The target was a PadR family transcriptional regulator from Haloarculaceae.

Target sequence: MPPEARRELVLEFVVHHDIPLPPLAIWAGLNRQHRVTFSYRTMQNILSDLVDSGDLFKVDTEKLREGEISEIEGDSSSRRAYYFATEQGIERVENEIDDI

Starting antibody Fv, with the heavy and light chains each numbered sequentially: VH: QVQLTESGPGLVAPSQSLSITCTVSGFPLRRYGVHWVRQPPGKGLEWLVVIDFHNPKHYNSALKSRLSISKDNSKSQVFLKMNSLQTDDTAMYYCARGGTMQYWGQGTTLTVSS VL: DIELTQSPATLSVTPGDSVSLSCRASQSISKYLHWYQQKSHESPRLLIKYASKSESGIPSRFSGSGSGTDFTLSINSVETEDFGMYFCQQDYSVQQTFGGGTKLEIK

The predicted pose of the binder on its target:
């Protein structure tokens, strides 16, 4: 699977589920739905790249417990970070679906 | 239906701060992000900042130390603040909605002059 | 930051001519390149998103192509209403940038 296709697969999964997800849940879902040809480490790197590009953000889990989805502030050392799509990320997936 | 309207002070002295408001209608701010973009007279477009619908913020790195963005979803307003204004901050300031900037306000002119 | 270089800076044409406007990125931005039109005294208008997808309501004479670093906006049979500024913009990076613009003017 080409690198760009891997990135799109991960982003599409997060967008379509439309809830904050931790890396392990994303990994389990991808493996259940696809024959994944990349490692868990590669998926974590893709998640980081999608945050850096502004397509995903890391969710503040304390605010999430209060029912609020918002970006985590400051340095997050947690490997249990939750990821959610930005409007930009959602639009990228929606425009791929509208390709005919 | 979708409308964005910028309002600001028009004229500001150097070293002061700018506060501009983008008032939106026809969509809820809890579902859509807003960008700020400026254009000096006779020049090109410069992207300043975006606030996503869930509040992630990204700033133009060259201006980050002087910029802040916030919003009030219930009032349908987005607020841009810029500190330490200089004459080269003179520009038309636009707000725009979307990941791709589909809808733009009319803009508001800021002149920084003694 | 990703620099977008638009060329030519100015393009003088007669209505009915077909033209191509270039946007070149300093690194690959995949298809994350968008084109805007700005007429005198107006706000920018999104024409083409994701290199080649026309925005709703945009005349079919406008088309976009390219991926990676080289992108083209084509206008087939320019009409008088098309004169103005054209900007490319990328959102591949969180540091979103615009090109310097191409002025399309009447010859």
């Amino acid at each position: 699977m080409p690198p760009e296709a891997r990135r799109e697969l991960v982003l599409e999964f997060v967008v379509h589920h439309d809830i904050p997800l931790p890396p392990l849940a994303i990994w389990a879902g991808l493996n259940r739905q696809h024959r994944v040809t990349f490692s868990y480490r590669t998926m974590q790197n893709i998640l980081s790249d999608l945050v850096d590009s502004g397509d995903l953000f890391k969710v503040d889990t304390e605010k999430l417990r209060e029912g609020e989805i918002s970006e985590i502030e400051g340095d997050s050392s947690s490997r249990r970070a939750y990821y959610f799509a930005t409007e930009q990320g959602i639009e990228r997936v929606e425009n791929e679906i509208d390709d005919i | 239906q979708v409308q964005l309207t910028e309002s600001g002070p028009g004229l500001v002295a150097p070293s002061q701060s700018l506060s501009i408001t983008c008032t939106v209608s026809g969509f809820p701010l809890r579902r859509y992000g807003v960008h700020w973009v400026r254009q000096p007279p006779g020049k090109g477009l410069e992207w300043l900042v975006v606030i996503d619908f869930h509040n992630p913020k990204h700033y133009n790195s060259a201006l980050k130390s002087r910029l802040s963005i916030s919003k009030d979803n219930s009032k349908s307003q987005v607020f841009l603040k810029m500190n330490s204004l200089q004459t080269d901050d003179t520009a038309m300031y636009y707000c725009a909605r979307g990941g791709t900037m589909q809808y733009w306000g009319q803009g508001t002119t800021l002149t920084v002059s003694s | 930051d990703i620099e977008l270089t638009q060329s030519p800076a100015t393009l003088s044409v007669t209505p009915g001519d077909s033209v191509s406007l270039s946007c070149r990125a300093s690194q690959s931005i995949s298809k994350y390149l968008h084109w805007y039109q700005q007429k005198s005294h107006e706000s920018p208008r999104l024409l083409i998103k994701y290199a080649s997808k026309s925005e709703s309501g945009i005349p079919s004479r406008f088309s976009g192509s390219g991926s990676g670093t080289d992108f083209t906006l084509s206008i087939n049979s320019v009409e008088t209403e098309d004169f103005g500024m054209y900007f490319c913009q990328q959102d591949y990076s969180v540091q979103q940038t615009f090109g310097g613009g191409t002025k399309l003017e009447i010859k």

All structures and effects described here came from computation, and none was measured in an experiment.

## Design 1: heavy D52Q

Heavy D52, in CDR-H2, rested against target T86 and hydrogen-bonded to the backbone of target E87, close to that residue's own negative charge. With glutamine in its place, predicted binding was reduced. The complex could not be modelled with confidence, so no new contacts could be read. Removing the like charge was apparently not enough to help, and the starting Fv remained the template.

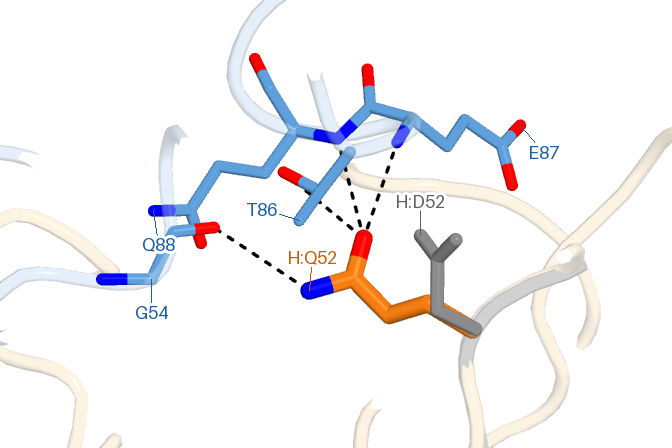
Heavy D52Q near target T86, E87 and Q88, with the old side chain in gray, the new one in orange and target residues in blue. Dashes in these pictures mark polar contacts in a single prediction; the discussion ignores those that don't recur across predictions.

## Design 2: heavy G98A and light Y32L/S93D

Heavy G98, in CDR-H3, grazed target E87 and E91. Light Y32, in CDR-L1, lay against target R92, and light S93, in CDR-L3, brushed target S53. The design ranked far lower than the template and was dropped. No reliable binding pose emerged. Losing an aromatic face against arginine and adding an acid near an acidic surface were both plausible costs, but the edits could not be judged separately.

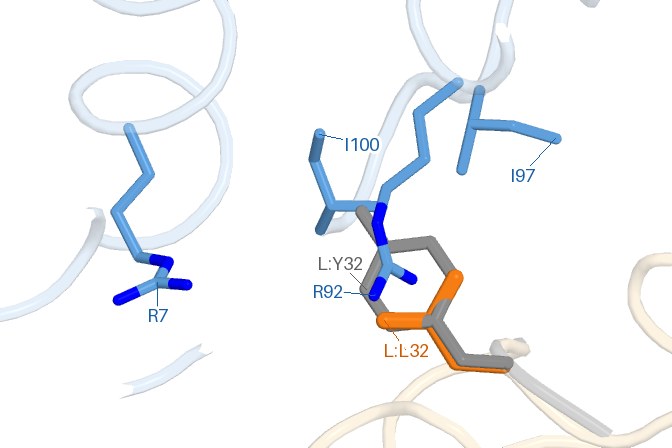
Light Y32L, shown with target R7, R92, I97 and I100.

## Design 3: heavy H58R

Heavy H58, in CDR-H2, made only glancing contact with target G54. The arginine variant outperformed the template in silico and replaced it. Heavy R58 formed a salt bridge with target E71. Its longer, positively charged side chain probably succeeded by reaching a carboxylate that histidine had left unused.

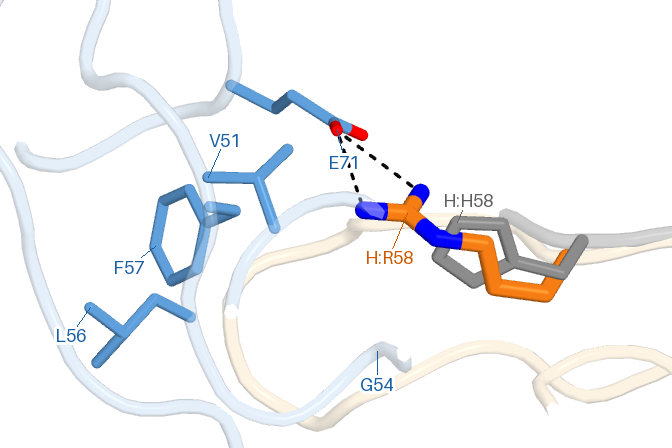
Heavy H58R among target V51, G54, L56, F57 and E71.

## Design 4: light V94G

Light V94, in CDR-L3, sat against target S53. Removing its side chain improved predicted binding, and the design became the template. The glycine only skimmed target D52 and S53, but contacts appeared elsewhere. Heavy R58 hydrogen-bonded to the backbone of target V51, light K31 formed a salt bridge with target E96, and light Y92 hydrogen-bonded to target E4. The branched valine may have kept the two surfaces from settling together.

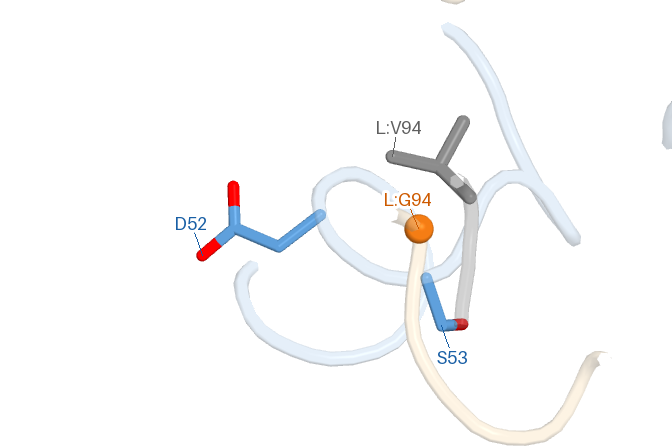
Light V94G beside target D52 and S53.

## Design 5: heavy F53T

The ring of heavy F53, in CDR-H2, leaned on target E87 and I90. With threonine there, predicted binding was essentially unchanged, and the template was kept. The smaller residue made only faint contact with target F57 and E87. Meanwhile heavy D52 settled against target E87, and heavy H54 hydrogen-bonded to the backbone of target I69. These neighbors may have made up for the missing ring.

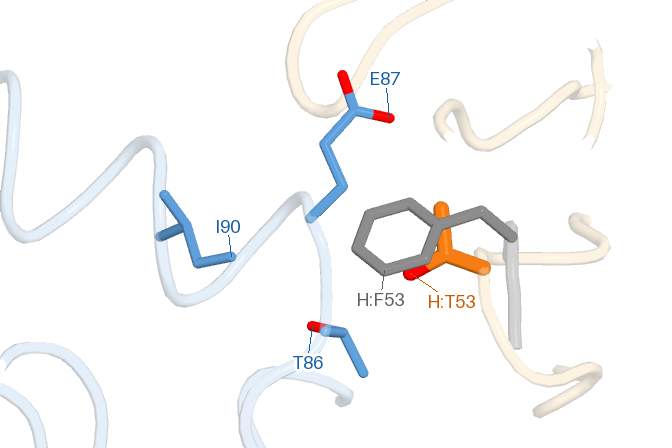
Heavy F53T, shown with target T86, E87 and I90.

## Design 6: heavy G33E

Heavy G33, in CDR-H1, hydrogen-bonded through its backbone to target E87. The glutamate variant was a much poorer predicted binder and was discarded. The Fv adopted a different pose, in which heavy E33 lay against target G67 and shared a backbone hydrogen bond with it. The original arrangement probably could not accommodate a long, negative side chain so close to target E87.

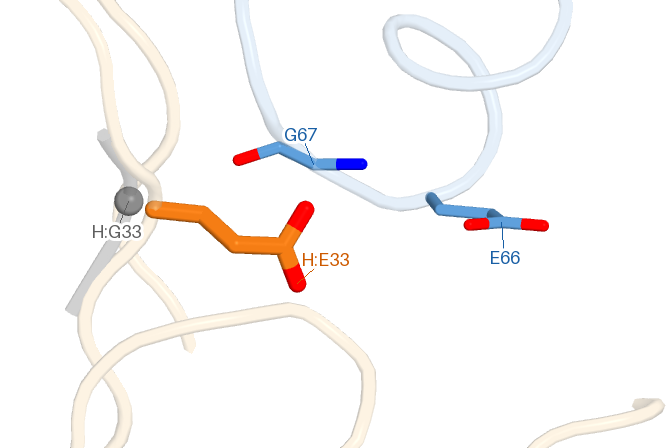
Heavy G33E near target E66 and G67, with the old binder laid onto the new pose.

## Design 7: heavy P56A

Heavy P56, in CDR-H2, was in contact with target F57 and E71. The alanine design ranked higher and was carried forward. Alanine touched the same residues, while the backbone of heavy G99 gained a hydrogen bond to target E87. The local contacts did not explain the improvement, although release from proline's backbone constraint may have let the loop fit more comfortably.

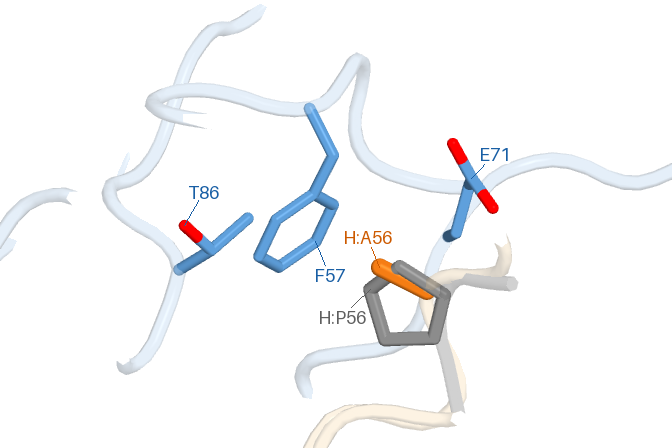
Heavy P56A, shown with target F57, E71 and T86.

## Design 8: heavy D52F

In the template, heavy D52 still touched target T86 and bonded to the backbone of the like-charged target E87. The phenylalanine variant underperformed in silico and was set aside. Its ring spread across target T86, E87 and Q88. Heavy F53 gained a backbone hydrogen bond to target E87 and contact with target I90, and light Q96 bonded to target Q88. However, the bonds from heavy D52 and G99 to target E87 were lost. In this setting, the added packing apparently did not repay those losses.

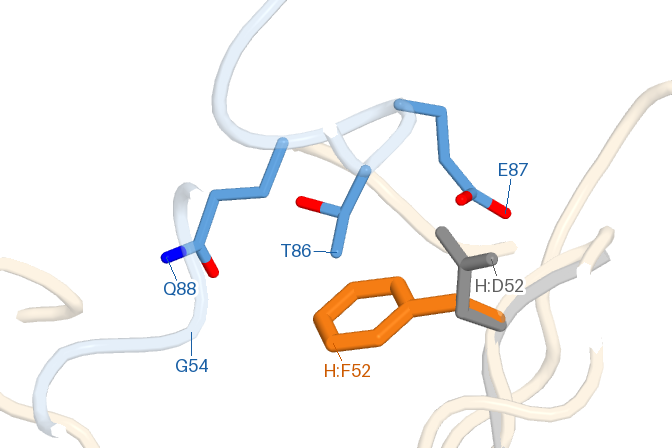
Heavy D52F against target G54, T86, E87 and Q88.

## Design 9: heavy G99P

Heavy G99, in CDR-H3, used its backbone to hydrogen-bond to target E87. Proline, which has no amide hydrogen to donate, left the ranking about the same, so the template stood. Its ring nestled against target E87, Q88 and E91. In exchange, heavy T100 lost its hydrogen bonds to target E91, and light Y50 lost contact with target R92. The gain in packing and these losses seemed to cancel.

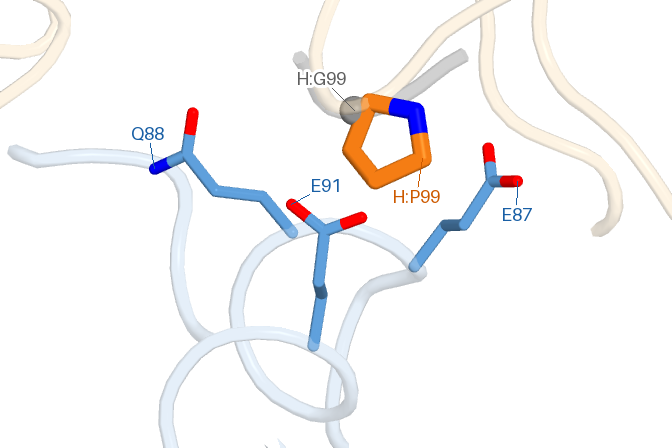
Heavy G99P next to target E87, Q88 and E91.

## Design 10: heavy F53V/T100D and light G94R

Heavy F53 rested on target E87, and heavy T100, in CDR-H3, hydrogen-bonded to target E91 through both backbone and side chain. Light G94 lay at the edge of target D52 and S53. Predicted binding was sharply reduced, and none of the edits was kept.

Heavy V53 found no lasting contact, and heavy D100 put a negative charge beside target E91. Light R94 bonded to the backbone of target V51. Heavy R58 lost its bonds to the backbone of target V51 and L56 and its salt bridge with target E71, bonding instead to the backbone of target G54. Heavy H54 gained a bond to the backbone of target I69. Charge repulsion and competition between the arginines were likely costs, though no edit was isolated.

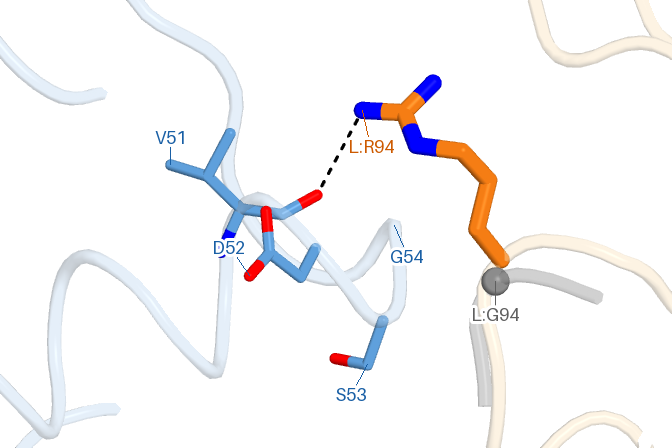
Light G94R, shown with target V51, D52, S53 and G54.

## Design 11: heavy D52Y

This edit put tyrosine in place of the aspartate that contacted target T86 and the backbone of target E87. The design performed on a par with the template in silico and was not adopted. Like phenylalanine, heavy Y52 covered target T86, E87 and Q88, and the bond to target E87 from heavy G99 gave way to one from the heavy F53 backbone. Tyrosine also hydrogen-bonded to target Q88, and heavy H54 bonded to the backbone of target I69. These polar contacts may explain why it fared better than phenylalanine alone.

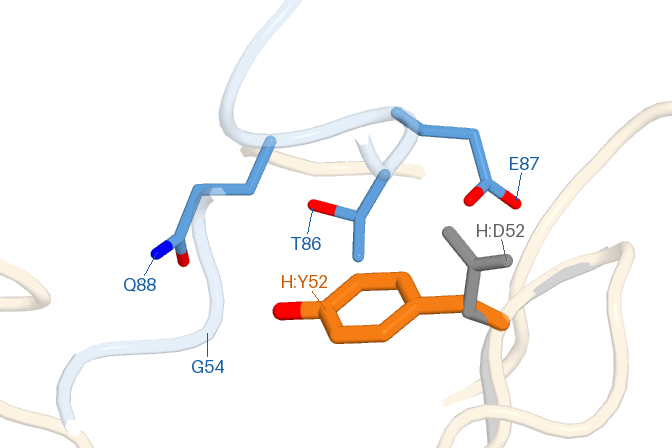
Heavy D52Y against target G54, T86, E87 and Q88.

## Design 12: heavy D52F/H54A/G99P

Heavy D52 touched target T86, and both it and heavy G99 hydrogen-bonded to target E87. Heavy H54, in CDR-H2, lay against target F57, I69 and F84 and shared a backbone hydrogen bond with target E71. The combination was a better predicted binder and became the template.

Heavy F52 covered target G54, T86, E87 and Q88, while heavy P99 met target E87, Q88 and E91. Heavy A54 kept the contact with target F57 and the bond to target E71. Heavy F53 gained contact with target F84 and T86 and a backbone bond to target E87. Heavy T100 lost its bonds to target E91, and light D91 lost contact with target Q88.

On the same template, heavy D52F alone had ranked lower and heavy G99P alone had made little difference. Trimming the histidine may have made room for the neighboring rings, but heavy H54A was never tried alone, so the credit belonged to the set.

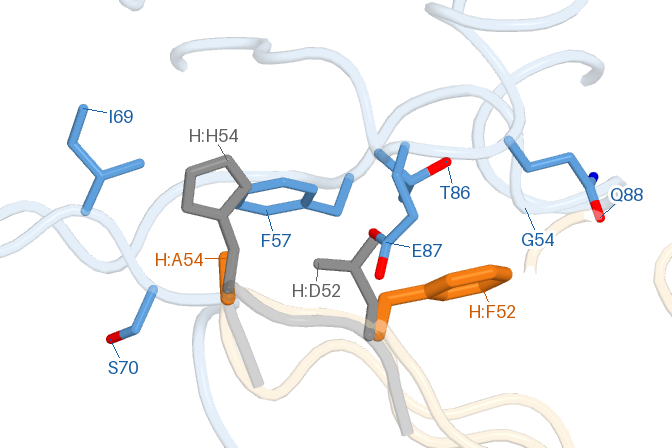
Heavy H54A and D52F, shown with target G54, F57, I69, S70, T86, E87 and Q88.

## Design 13: light D91G

Light D91, in CDR-L3, held target R92 with a salt bridge and a backbone hydrogen bond. The glycine variant underperformed by a wide margin in silico, and the aspartate was retained. The backbone bond survived, but the salt bridge was gone. That charge pair was probably a major anchor, although glycine may also have loosened the loop.

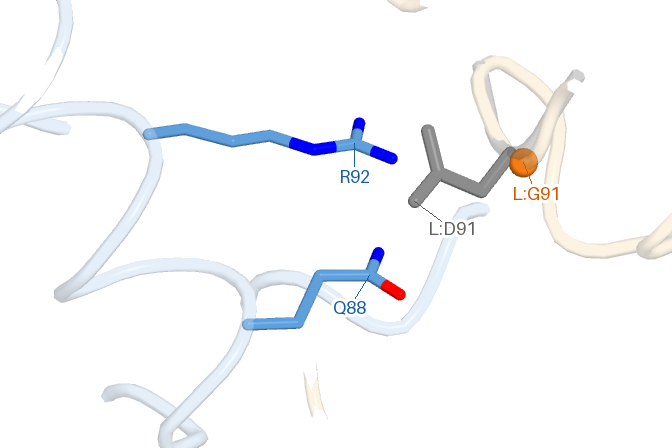
Light D91G near target Q88 and R92.

## Design 14: heavy Y32W

Heavy Y32, in CDR-H1, had only marginal contact with target E87. Tryptophan brought no appreciable change in predicted binding and was not kept. The larger ring was just as peripheral, which suggested that extra aromatic surface had little to meet here.

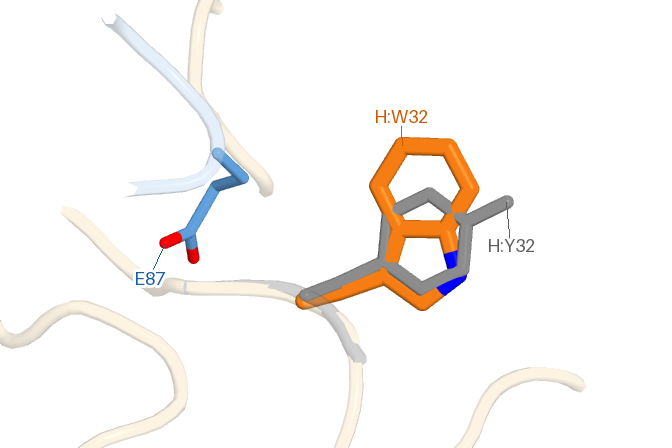
Heavy Y32W beside target E87.

## Design 15: light Y50P

Light Y50, in CDR-L2, hydrogen-bonded to target E91 and lay against target E91 and N95. The proline design ranked about level with the template, which stayed in place. Proline made no persistent contact, and light K53 lost a hydrogen bond to target N95. However, heavy T100 bonded to target E91 again, and light K49 formed a salt bridge with it. These substitute partners probably offset the loss of tyrosine.

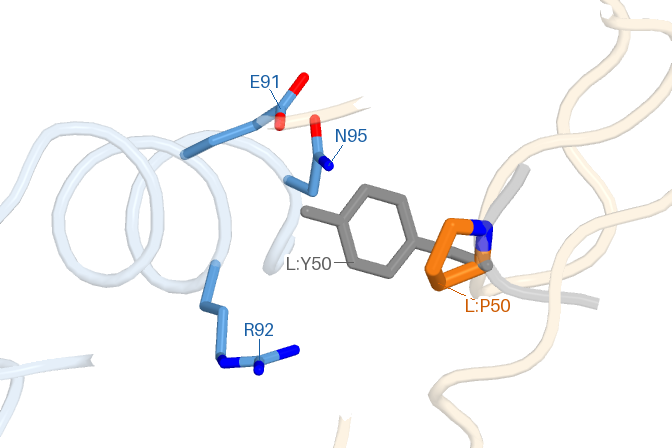
Light Y50P, shown with target E91, R92 and N95.

## The final design

Design 12 was the best overall, carrying heavy D52F/H54A/P56A/H58R/G99P and light V94G. It ranked far higher than the starting Fv, and its interface was predicted with confidence.

Final sequence: VH: QVQLTESGPGLVAPSQSLSITCTVSGFPLRRYGVHWVRQPPGKGLEWLVVIFFANAKRYNSALKSRLSISKDNSKSQVFLKMNSLQTDDTAMYYCARGPTMQYWGQGTTLTVSS VL: DIELTQSPATLSVTPGDSVSLSCRASQSISKYLHWYQQKSHESPRLLIKYASKSESGIPSRFSGSGSGTDFTLSINSVETEDFGMYFCQQDYSGQQTFGGGTKLEIK

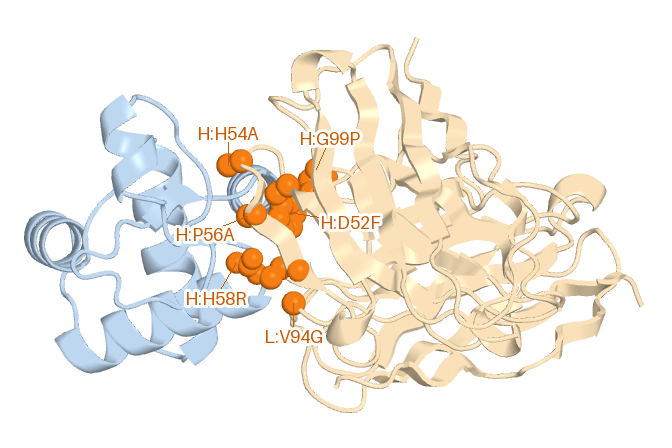
The whole final complex, with the target in pale blue, the binder in pale orange and the side chains that differ from the start as orange spheres.

## What the predictions favored

On this largely acidic surface, the predictions favored well-placed opposite charges. Arginine at heavy 58 paired with target E71 and bonded to the nearby backbone, while aspartate at light 91 engaged the basic target R92, against which light Y32 also rested. Light K31 and K53 met target E96, D98 and D99, though these lysines were never varied.

Around target T86, E87 and Q88, the preferred arrangement combined glycine at heavy 33, phenylalanines at heavy 52 and 53, alanine at heavy 54 and proline at heavy 99. The changes at heavy 52, 54 and 99 were favored as a group. Small residues also suited heavy 56, facing target F57, and light 94, facing target S53. Heavy 32, light 50 and, in an earlier template, heavy 53 each tolerated a substitution.

The predictions argued most clearly against losing the acid at light 91 and against placing glutamate at heavy 33. Glutamine or a lone phenylalanine edit at heavy 52 was also disfavored. With less certainty, since these edits came in groups, they cautioned against an acid at heavy 100 and a long side chain at light 94 that could displace heavy R58.